# Editing a minibinder against Streptococcus pyogenes NusG

The target was transcription termination/antitermination protein NusG from Streptococcus pyogenes serotype M1.

Target sequence: MLDSFDKGWFVLQTYSGYENKVKENLLQRAQTYNMLDNILRVEIPTQTVNVEKNGQTKEIEENRFPGYVLVEMVMTDEAWFVVRNTPNVTGFVGSHGNRSKPTPLLEEEIRAILLSMGQTIDVFDTNIKEGDVVQIIDGAFMGQEGRVVEIENNKVKLMLNMFGSETVAEVELYQIAEL

Starting binder: MSVISRLYQLNGDAMFNVILMRDVIEEAHERGEISEDIRRRLLNILEEMKRVAREFEEALERQ

Here is the predicted structure of the unmutated complex.
Amino acid sequence: MLDSFDKGWFVLQTYSGYENKVKENLLQRAQTYNMLDNILRVEIPTQTVNVEKNGQTKEIEENRFPGYVLVEMVMTDEAWFVVRNTPNVTGFVGSHGNRSKPTPLLEEEIRAILLSMGQTIDVFDTNIKEGDVVQIIDGAFMGQEGRVVEIENNKVKLMLNMFGSETVAEVELYQIAEL
Amino acid sequence: MSVISRLYQLNGDAMFNVILMRDVIEEAHERGEISEDIRRRLLNILEEMKRVAREFEEALERQ
Repeated sequence: MLDSFDKGWFVLQTYSGYENKVKENLLQRAQTYNMLDNILRVEIPTQTVNVEKNGQTKEIEENRFPGYVLVEMVMTDEAWFVVRNTPNVTGFVGSHGNRSKPTPLLEEEIRAILLSMGQTIDVFDTNIKEGDVVQIIDGAFMGQEGRVVEIENNKVKLMLNMFGSETVAEVELYQIAEL
Repeated sequence: MSVISRLYQLNGDAMFNVILMRDVIEEAHERGEISEDIRRRLLNILEEMKRVAREFEEALERQ
């Protein structure tokens, strides 16, 4: 497909501290300009840290790379324009001052980054298939094992045995691991 | 977060930094702060860092 040659992941540079505002504004502008087929995902690599203020511990989300935002998009002149003119976006990484469209990240580059954020869909296809027995590693049934009944995109239906009764549970692919 | 997840995170951070270093190397060359020879040497080193990060990732997948 010709349009799949233009789809890719890009790094946006922003003013530090404005990453979430950029994400919100960009997604809103994508809707306003009917670009939802072009601007697909916006991600900010974060981690949770504990800070202490006046003897109290508070959890905050810390940006791992302040001033940078990841965007999955189909690069066209219109999509570029919408993204570049989003408030607080200062440019695309790899666009060296001439407002040219950047080259997308290579598959190996974005795979490592998405793995670092726990993203799985198009980068982490696993060997898990229908009939496999897997373990739930996150969520309400963590630690239990189940047989894969159906896989659809990132959703996996598992047959669990709970006290002699079979129950179907639906989990996301990142919530299970091969045995 | 599991310990294995931390290894994936640190390896991904390394890859992200390679991407940023590449951008800074190009800027430094455009400003005349490094020669073309130095630019090429640094970019070759970054390619090796990417190869190592990929090998690290593959090793994690097999454990």

The structures and outcomes here were computed rather than measured, so read every effect on binding as a prediction.

## The Arg64 and Phe65 loop and the acidic patch

In round 1, D13N was expected to probably weaken binding, so the starting design remained the reference. Asp13, on the binder's first helix, had formed a salt bridge with target Arg64 while resting against target Phe65. Neutral Asn kept the ring contact but gave up the bridge. The pose also shifted, separating binder Arg54 from target Glu108, so the cost may not have been purely local.

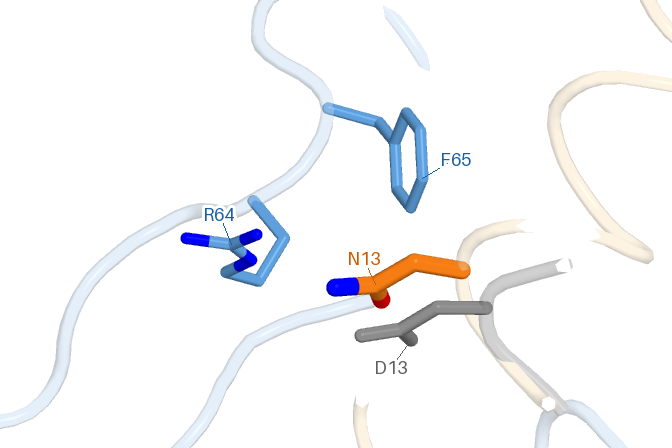
D13N beside target Arg64 and Phe65, with the old side chain in gray, the new one in orange and target residues in blue. These views use one predicted model apiece and draw its polar contacts as dashes; the discussion ignores those that don't recur across predictions.

Round 2 introduced D13V+E26Y, and what the prediction showed was looser binding. Binder Val13 still touched target Phe65 but had no charge to offer Arg64. Further along the helix, binder Tyr26 lay against target His96 as Glu had. The missing salt bridge was a plausible cause, though neither edit was tested alone, and neither was kept.

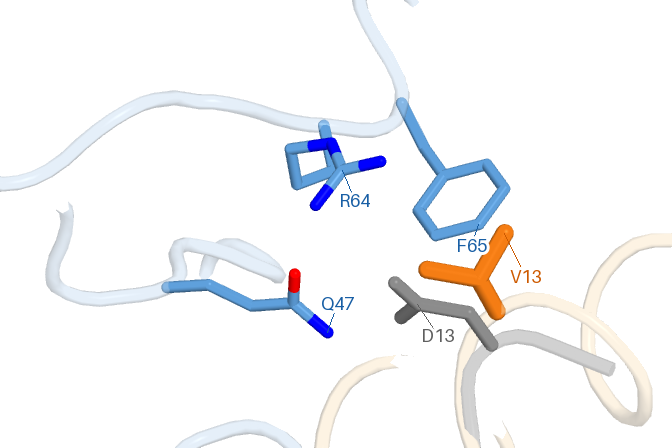
D13V with target Gln47, Arg64 and Phe65.

When D13N+K50R was applied in round 3, modeled binding strengthened, and this became the reference. Binder Asn13 again lacked the bridge to target Arg64, but now hydrogen-bonded to Gln47. On the binder's second helix, Arg50 preserved Lys's salt bridges to target Glu108 and Glu109 and extended its packing to Leu106 and Glu108. Since D13N alone had not helped, Arg's longer reach and broad charged end likely made the difference, alone or together with Asn13.

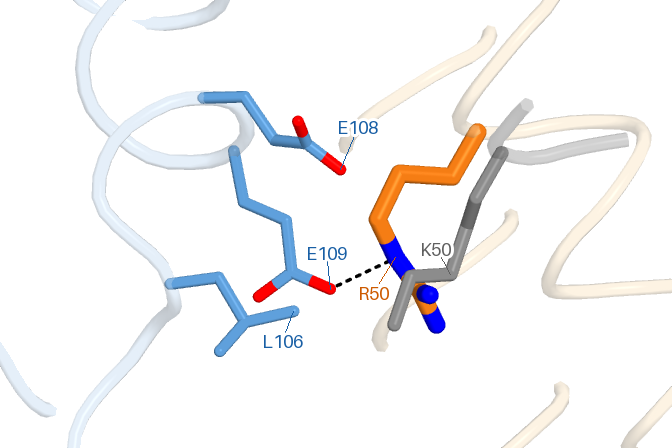
K50R with target Leu106, Glu108 and Glu109.

In round 4, N13D+F16M was expected to leave binding about where it was, and the reference stood. Binder Asp13 recovered the salt bridge to target Arg64 while holding on to Gln47. A turn away, binder Met16 kept Phe's contacts with target Phe65, Tyr68 and Ile113 and added Val11. The extra contacts brought no net gain, so either both edits were neutral or they offset each other.

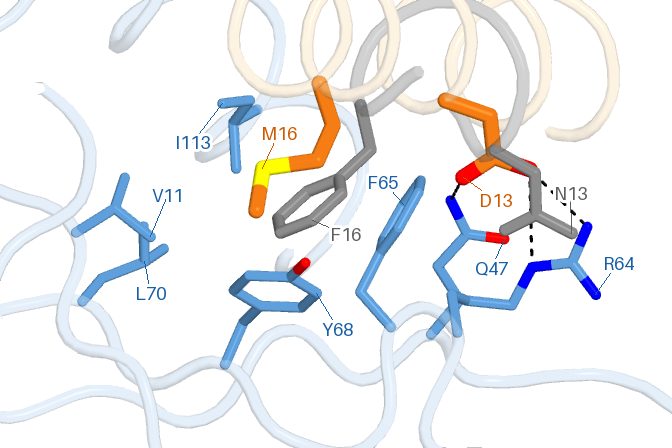
N13D+F16M among target Val11, Gln47, Arg64, Phe65, Tyr68 and Ile113.

## Polar contacts along the first helix

With E30H in round 5, the prediction was steady binding, and the edit was not adopted. Binder Glu30 had leaned on target His96, whereas His30 found no lasting partner. The salt bridge from binder Arg22 to target Glu109 also disappeared, which suggested that neither contact was essential here.

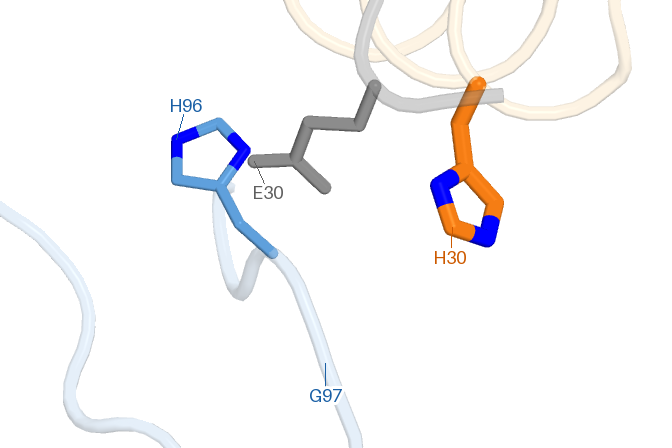
E30H near target His96 and Gly97.

When Q9R+R22K was applied in round 6, computed binding weakened, and both edits were dropped. Binder Gln9 had hydrogen-bonded with target Gln47 and the Thr48 backbone. The longer Arg9 traded those bonds for others, including a salt bridge to target Asp138. Meanwhile, binder Lys22 failed to maintain Arg's bridge to target Glu109, and binder Asn13 lost its bond to target Gln47. The new contacts apparently did not repay the losses, though either edit could have been responsible.

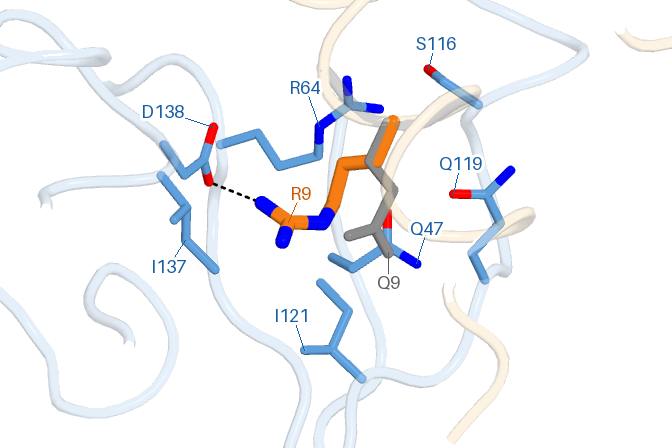
Q9R with target Gln47, Arg64, Gln119, Ile121 and Asp138, the old binder overlaid on the new pose.

In round 7, N13D alone was expected to weaken binding greatly, so Asn stayed. Binder Asn13 had bonded to target Gln47 and touched Phe65, but the Asp variant could not be placed reliably on the target. That left no trustworthy contacts to explain so large a drop, especially as the starting design had accommodated Asp here.

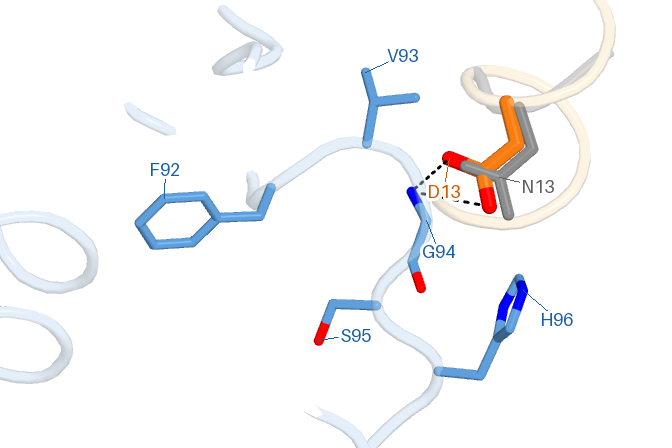
N13D with target Phe92 through His96, the old binder overlaid on the new pose.

## The hydrophobic center and its edges

Round 8 introduced L20N, and the prediction was far looser binding, so it was discarded. Leu20, midway along the binder's first helix, had nestled against target Phe65 and Tyr68. With Asn there, no dependable bound arrangement emerged. Asn is close to Leu in size, but burying its amide costs hydrogen bonds to water, which this aromatic surface probably could not replace.

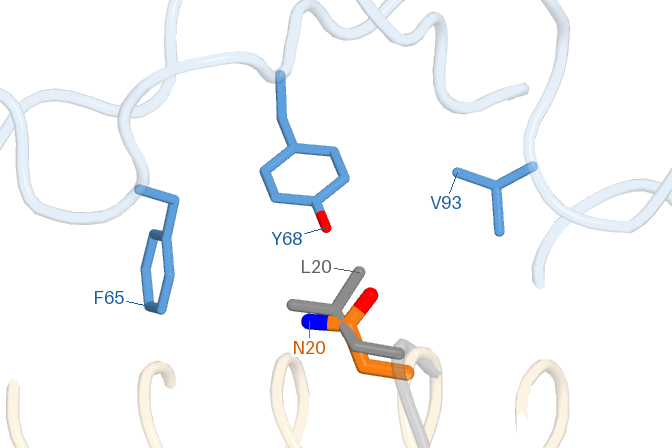
L20N with target Phe65, Tyr68 and Val93.

When Y8K+E27G was applied in round 9, modeled binding persisted essentially unchanged, as did the reference. Binder Lys8 touched target Leu115 as Tyr had, presumably through its hydrocarbon stem, and binder position 27 only grazed target His96 as either Glu or Gly. Losing the bridge from binder Arg50 to target Glu109 carried no evident net cost.

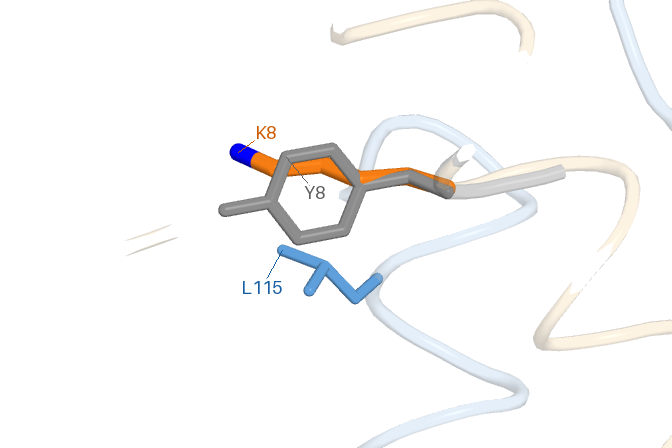
Y8K beside target Leu115.

In round 10, F16M alone was expected to improve binding slightly, and it entered the reference. Binder Met16 retained the ring's contacts with target Phe65, Tyr68 and Ile113 and also reached Val11. A flexible nonpolar chain may have followed this surface better than a rigid ring. In hindsight, Asp13 had probably masked this small benefit in round 4.

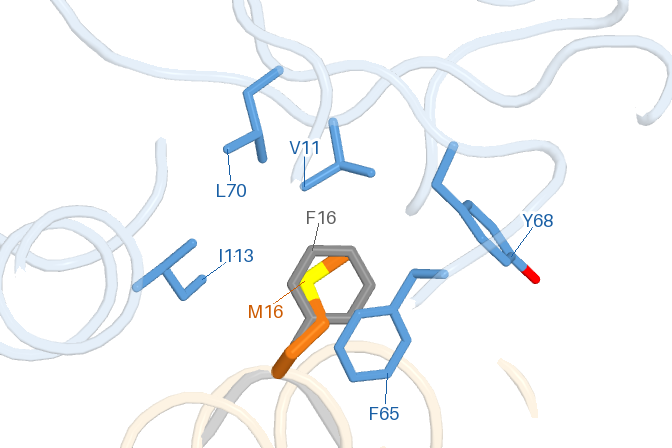
F16M among target Val11, Phe65, Tyr68, Leu70 and Ile113.

With N13E+M15F in round 11, predicted binding held steady, and the pair was not kept. Binder Glu13 preserved the contacts with target Gln47 and Phe65 and added a salt bridge to Arg64. Binder Phe15 covered the same target residues as Met: Glu108, Glu109 and Ala112. Elsewhere, binder Arg50 and Arg54 stopped packing against target Glu108. As in round 4, bridging to target Arg64 did not guarantee a better design.

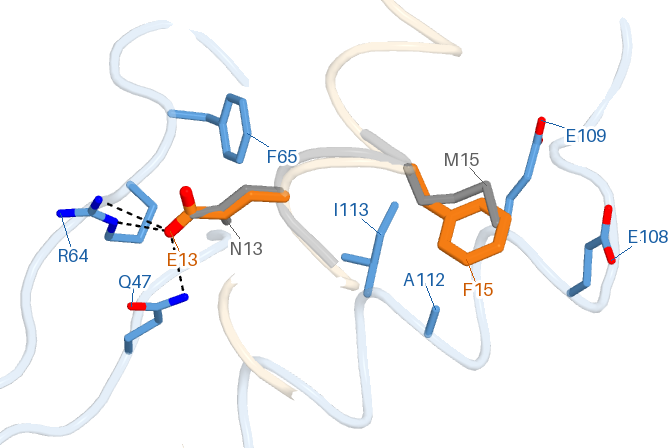
N13E+M15F with target Gln47, Arg64, Phe65, Glu108, Glu109 and Ala112, the old binder overlaid on the new pose.

When I19V was applied in round 12, computed binding strengthened slightly, and the edit was carried forward. Binder Val19, a carbon smaller than Ile, sat against the same target residues, Leu105 and Glu109, while distant binder Met1 picked up target Thr48. The smaller side chain may have fitted more easily, but the contacts did not clearly explain the gain.

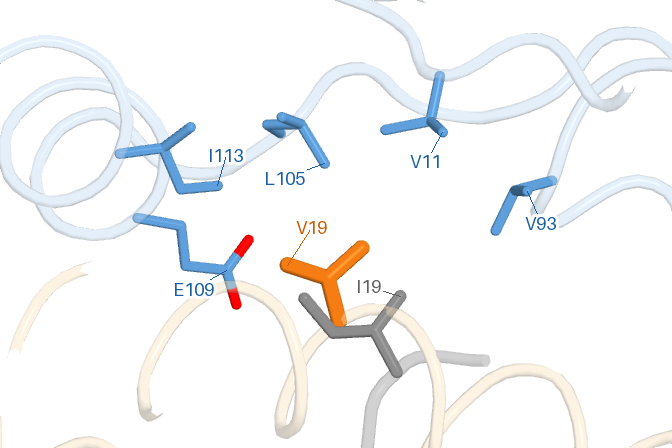
I19V among target Val11, Val93, Leu105, Glu109 and Ile113.

## The Gly94 loop and the charged rim

In round 13, D23R was expected to weaken binding sharply, and it was rejected. Asp23, on the binder's first helix, had touched target Val93 and hydrogen-bonded with the Gly94 backbone and His96. Arg23 stayed against Val93 but abandoned those bonds for one to target Gln13, and binder Met16 lost target Val11. A short carboxylate can accept hydrogen bonds from a loop's backbone, a job for which a long, positive donor was probably ill suited.

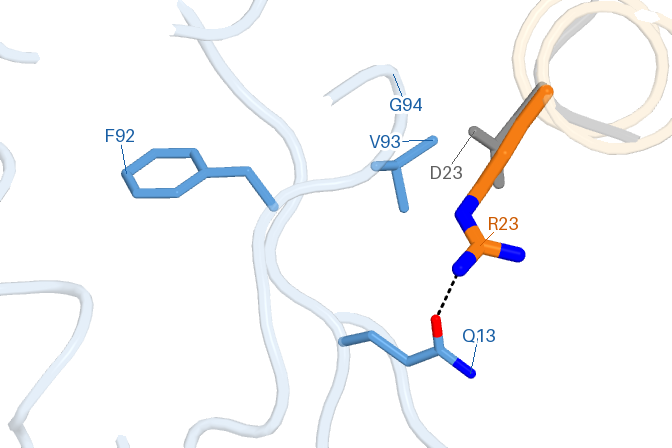
D23R with target Gln13, Phe92, Val93 and Gly94, the old binder overlaid on the new pose.

Round 14 introduced R51K+R54K on the second helix, and the prediction showed similar binding, leaving the reference in place. Binder position 51 had no consistent target partner before or after. Binder Lys54 lost Arg's packing and salt bridge with target Glu108 and sat near the similarly charged target Arg111. Binder Arg50 lost its Glu108 bridge too. New contacts at the binder's N-terminus, including a bond from Ser2 to target Asp125, may have compensated.

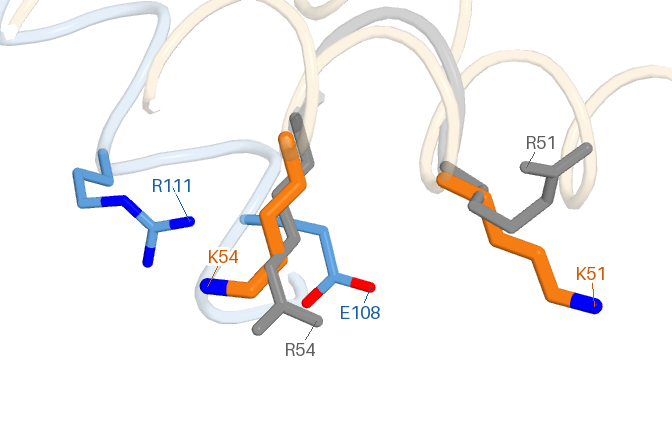
R51K+R54K with target Glu108 and Arg111, the old binder overlaid on the new pose.

When E30N was applied in round 15, modeled binding stayed about the same, and Glu was retained. The shorter binder Asn30 only brushed target His96, where Glu had rested against it. Together with round 5, this suggested that position 30 contributed little.

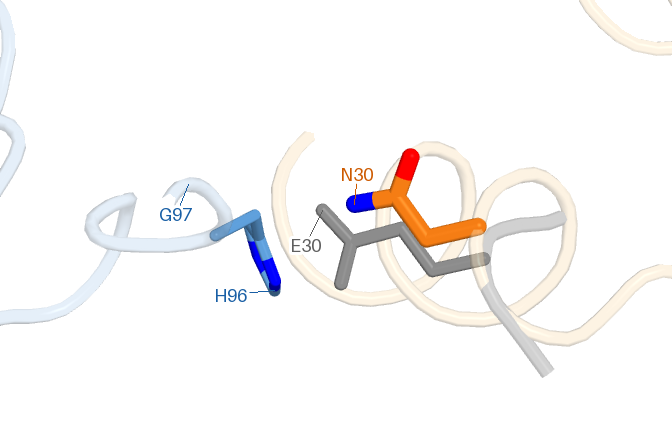
E30N near target His96 and Gly97.

In round 16, N13D, now alongside Met16 and Val19, was expected to weaken binding and was not kept. Binder Asp13 exchanged Asn's hydrogen bond to target Gln47 for a salt bridge to Arg64, and binder Gln9 rearranged its own contacts with Gln47. Asn had now outperformed Asp in every direct comparison with binder Arg50 present, yet probably trailed it with Lys50. The preference seemed to depend on how the whole binder was seated.

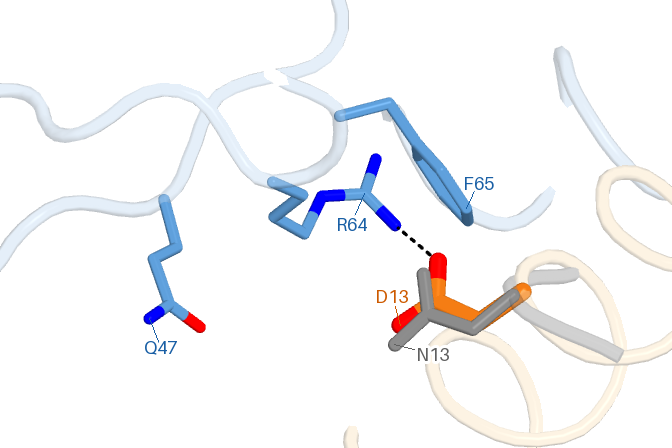
N13D with target Gln47, Arg64 and Phe65.

With R31K+R54K in round 17, the prediction was tighter binding, and the pair joined the reference. Binder position 31, on the first helix, made no sustained target contact as Arg or Lys. Unlike in round 14, binder Lys54 kept the packing and salt bridge with target Glu108. Binder Met15 gained contact with that same glutamate, while binder Met1 left target Thr48. These modest changes did not explain the improvement, and neither edit could be credited alone.

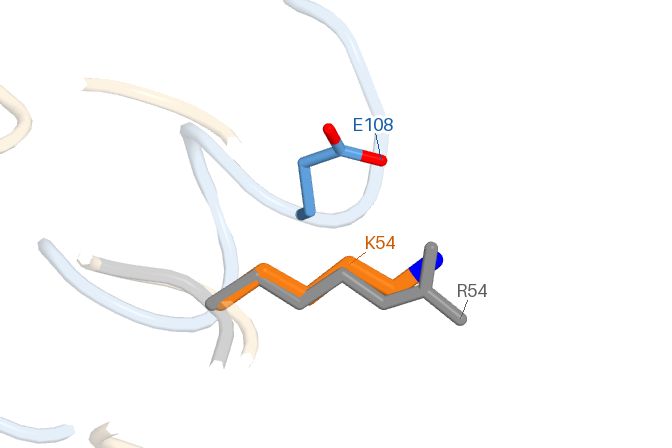
R54K beside target Glu108, the old binder overlaid on the new pose.

## The interface as a whole

The best design came from round 17 and carried D13N+F16M+I19V+R31K+K50R+R54K. It was predicted to bind far better than the start, with a confidently modeled interface.

Final binder: MSVISRLYQLNGNAMMNVVLMRDVIEEAHEKGEISEDIRRRLLNILEEMRRVAKEFEEALERQ

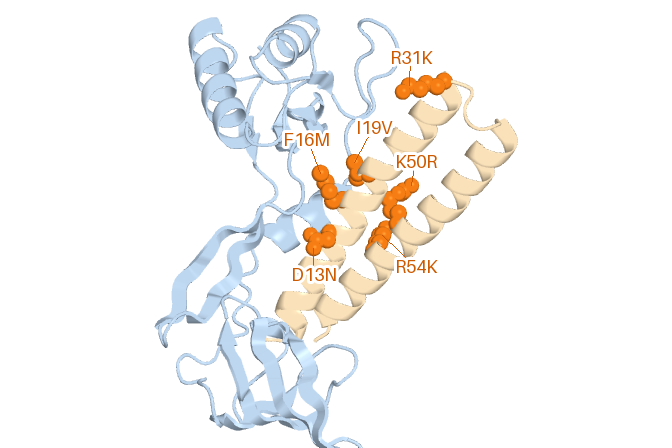
The final complex, with the target in pale blue, the binder in pale orange and side chains that differ from the start as orange spheres.

The predictions favored a nonpolar center on the binder's first helix: Met16 against target Val11, Phe65, Tyr68 and Ile113, Val19 against target Leu105, and Leu20 against target Phe65, Tyr68 and Val93. Fit seemed to matter more than bulk, since Met and Val each narrowly beat a larger residue.

Around that center, they favored short hydrogen-bonding side chains, with binder Asp23 at the target's Gly94 backbone and binder Asn13 at target Gln47 once Arg50 was present. The target's acidic Glu108 and Glu109 were best met by positive binder residues, especially Arg50, with Arg22 and Lys54 alongside it. Binder positions 8, 15, 27 and 30 appeared more forgiving.

The clearest things to avoid, by these predictions, were polar Asn at binder position 20, long and positive Arg at 23, and Asp at 13 alongside Arg50. Q9R+R22K and D13V+E26Y were also disfavored as pairs. Preserving the nonpolar center and its neighboring hydrogen bonds looked more useful than adding another salt bridge.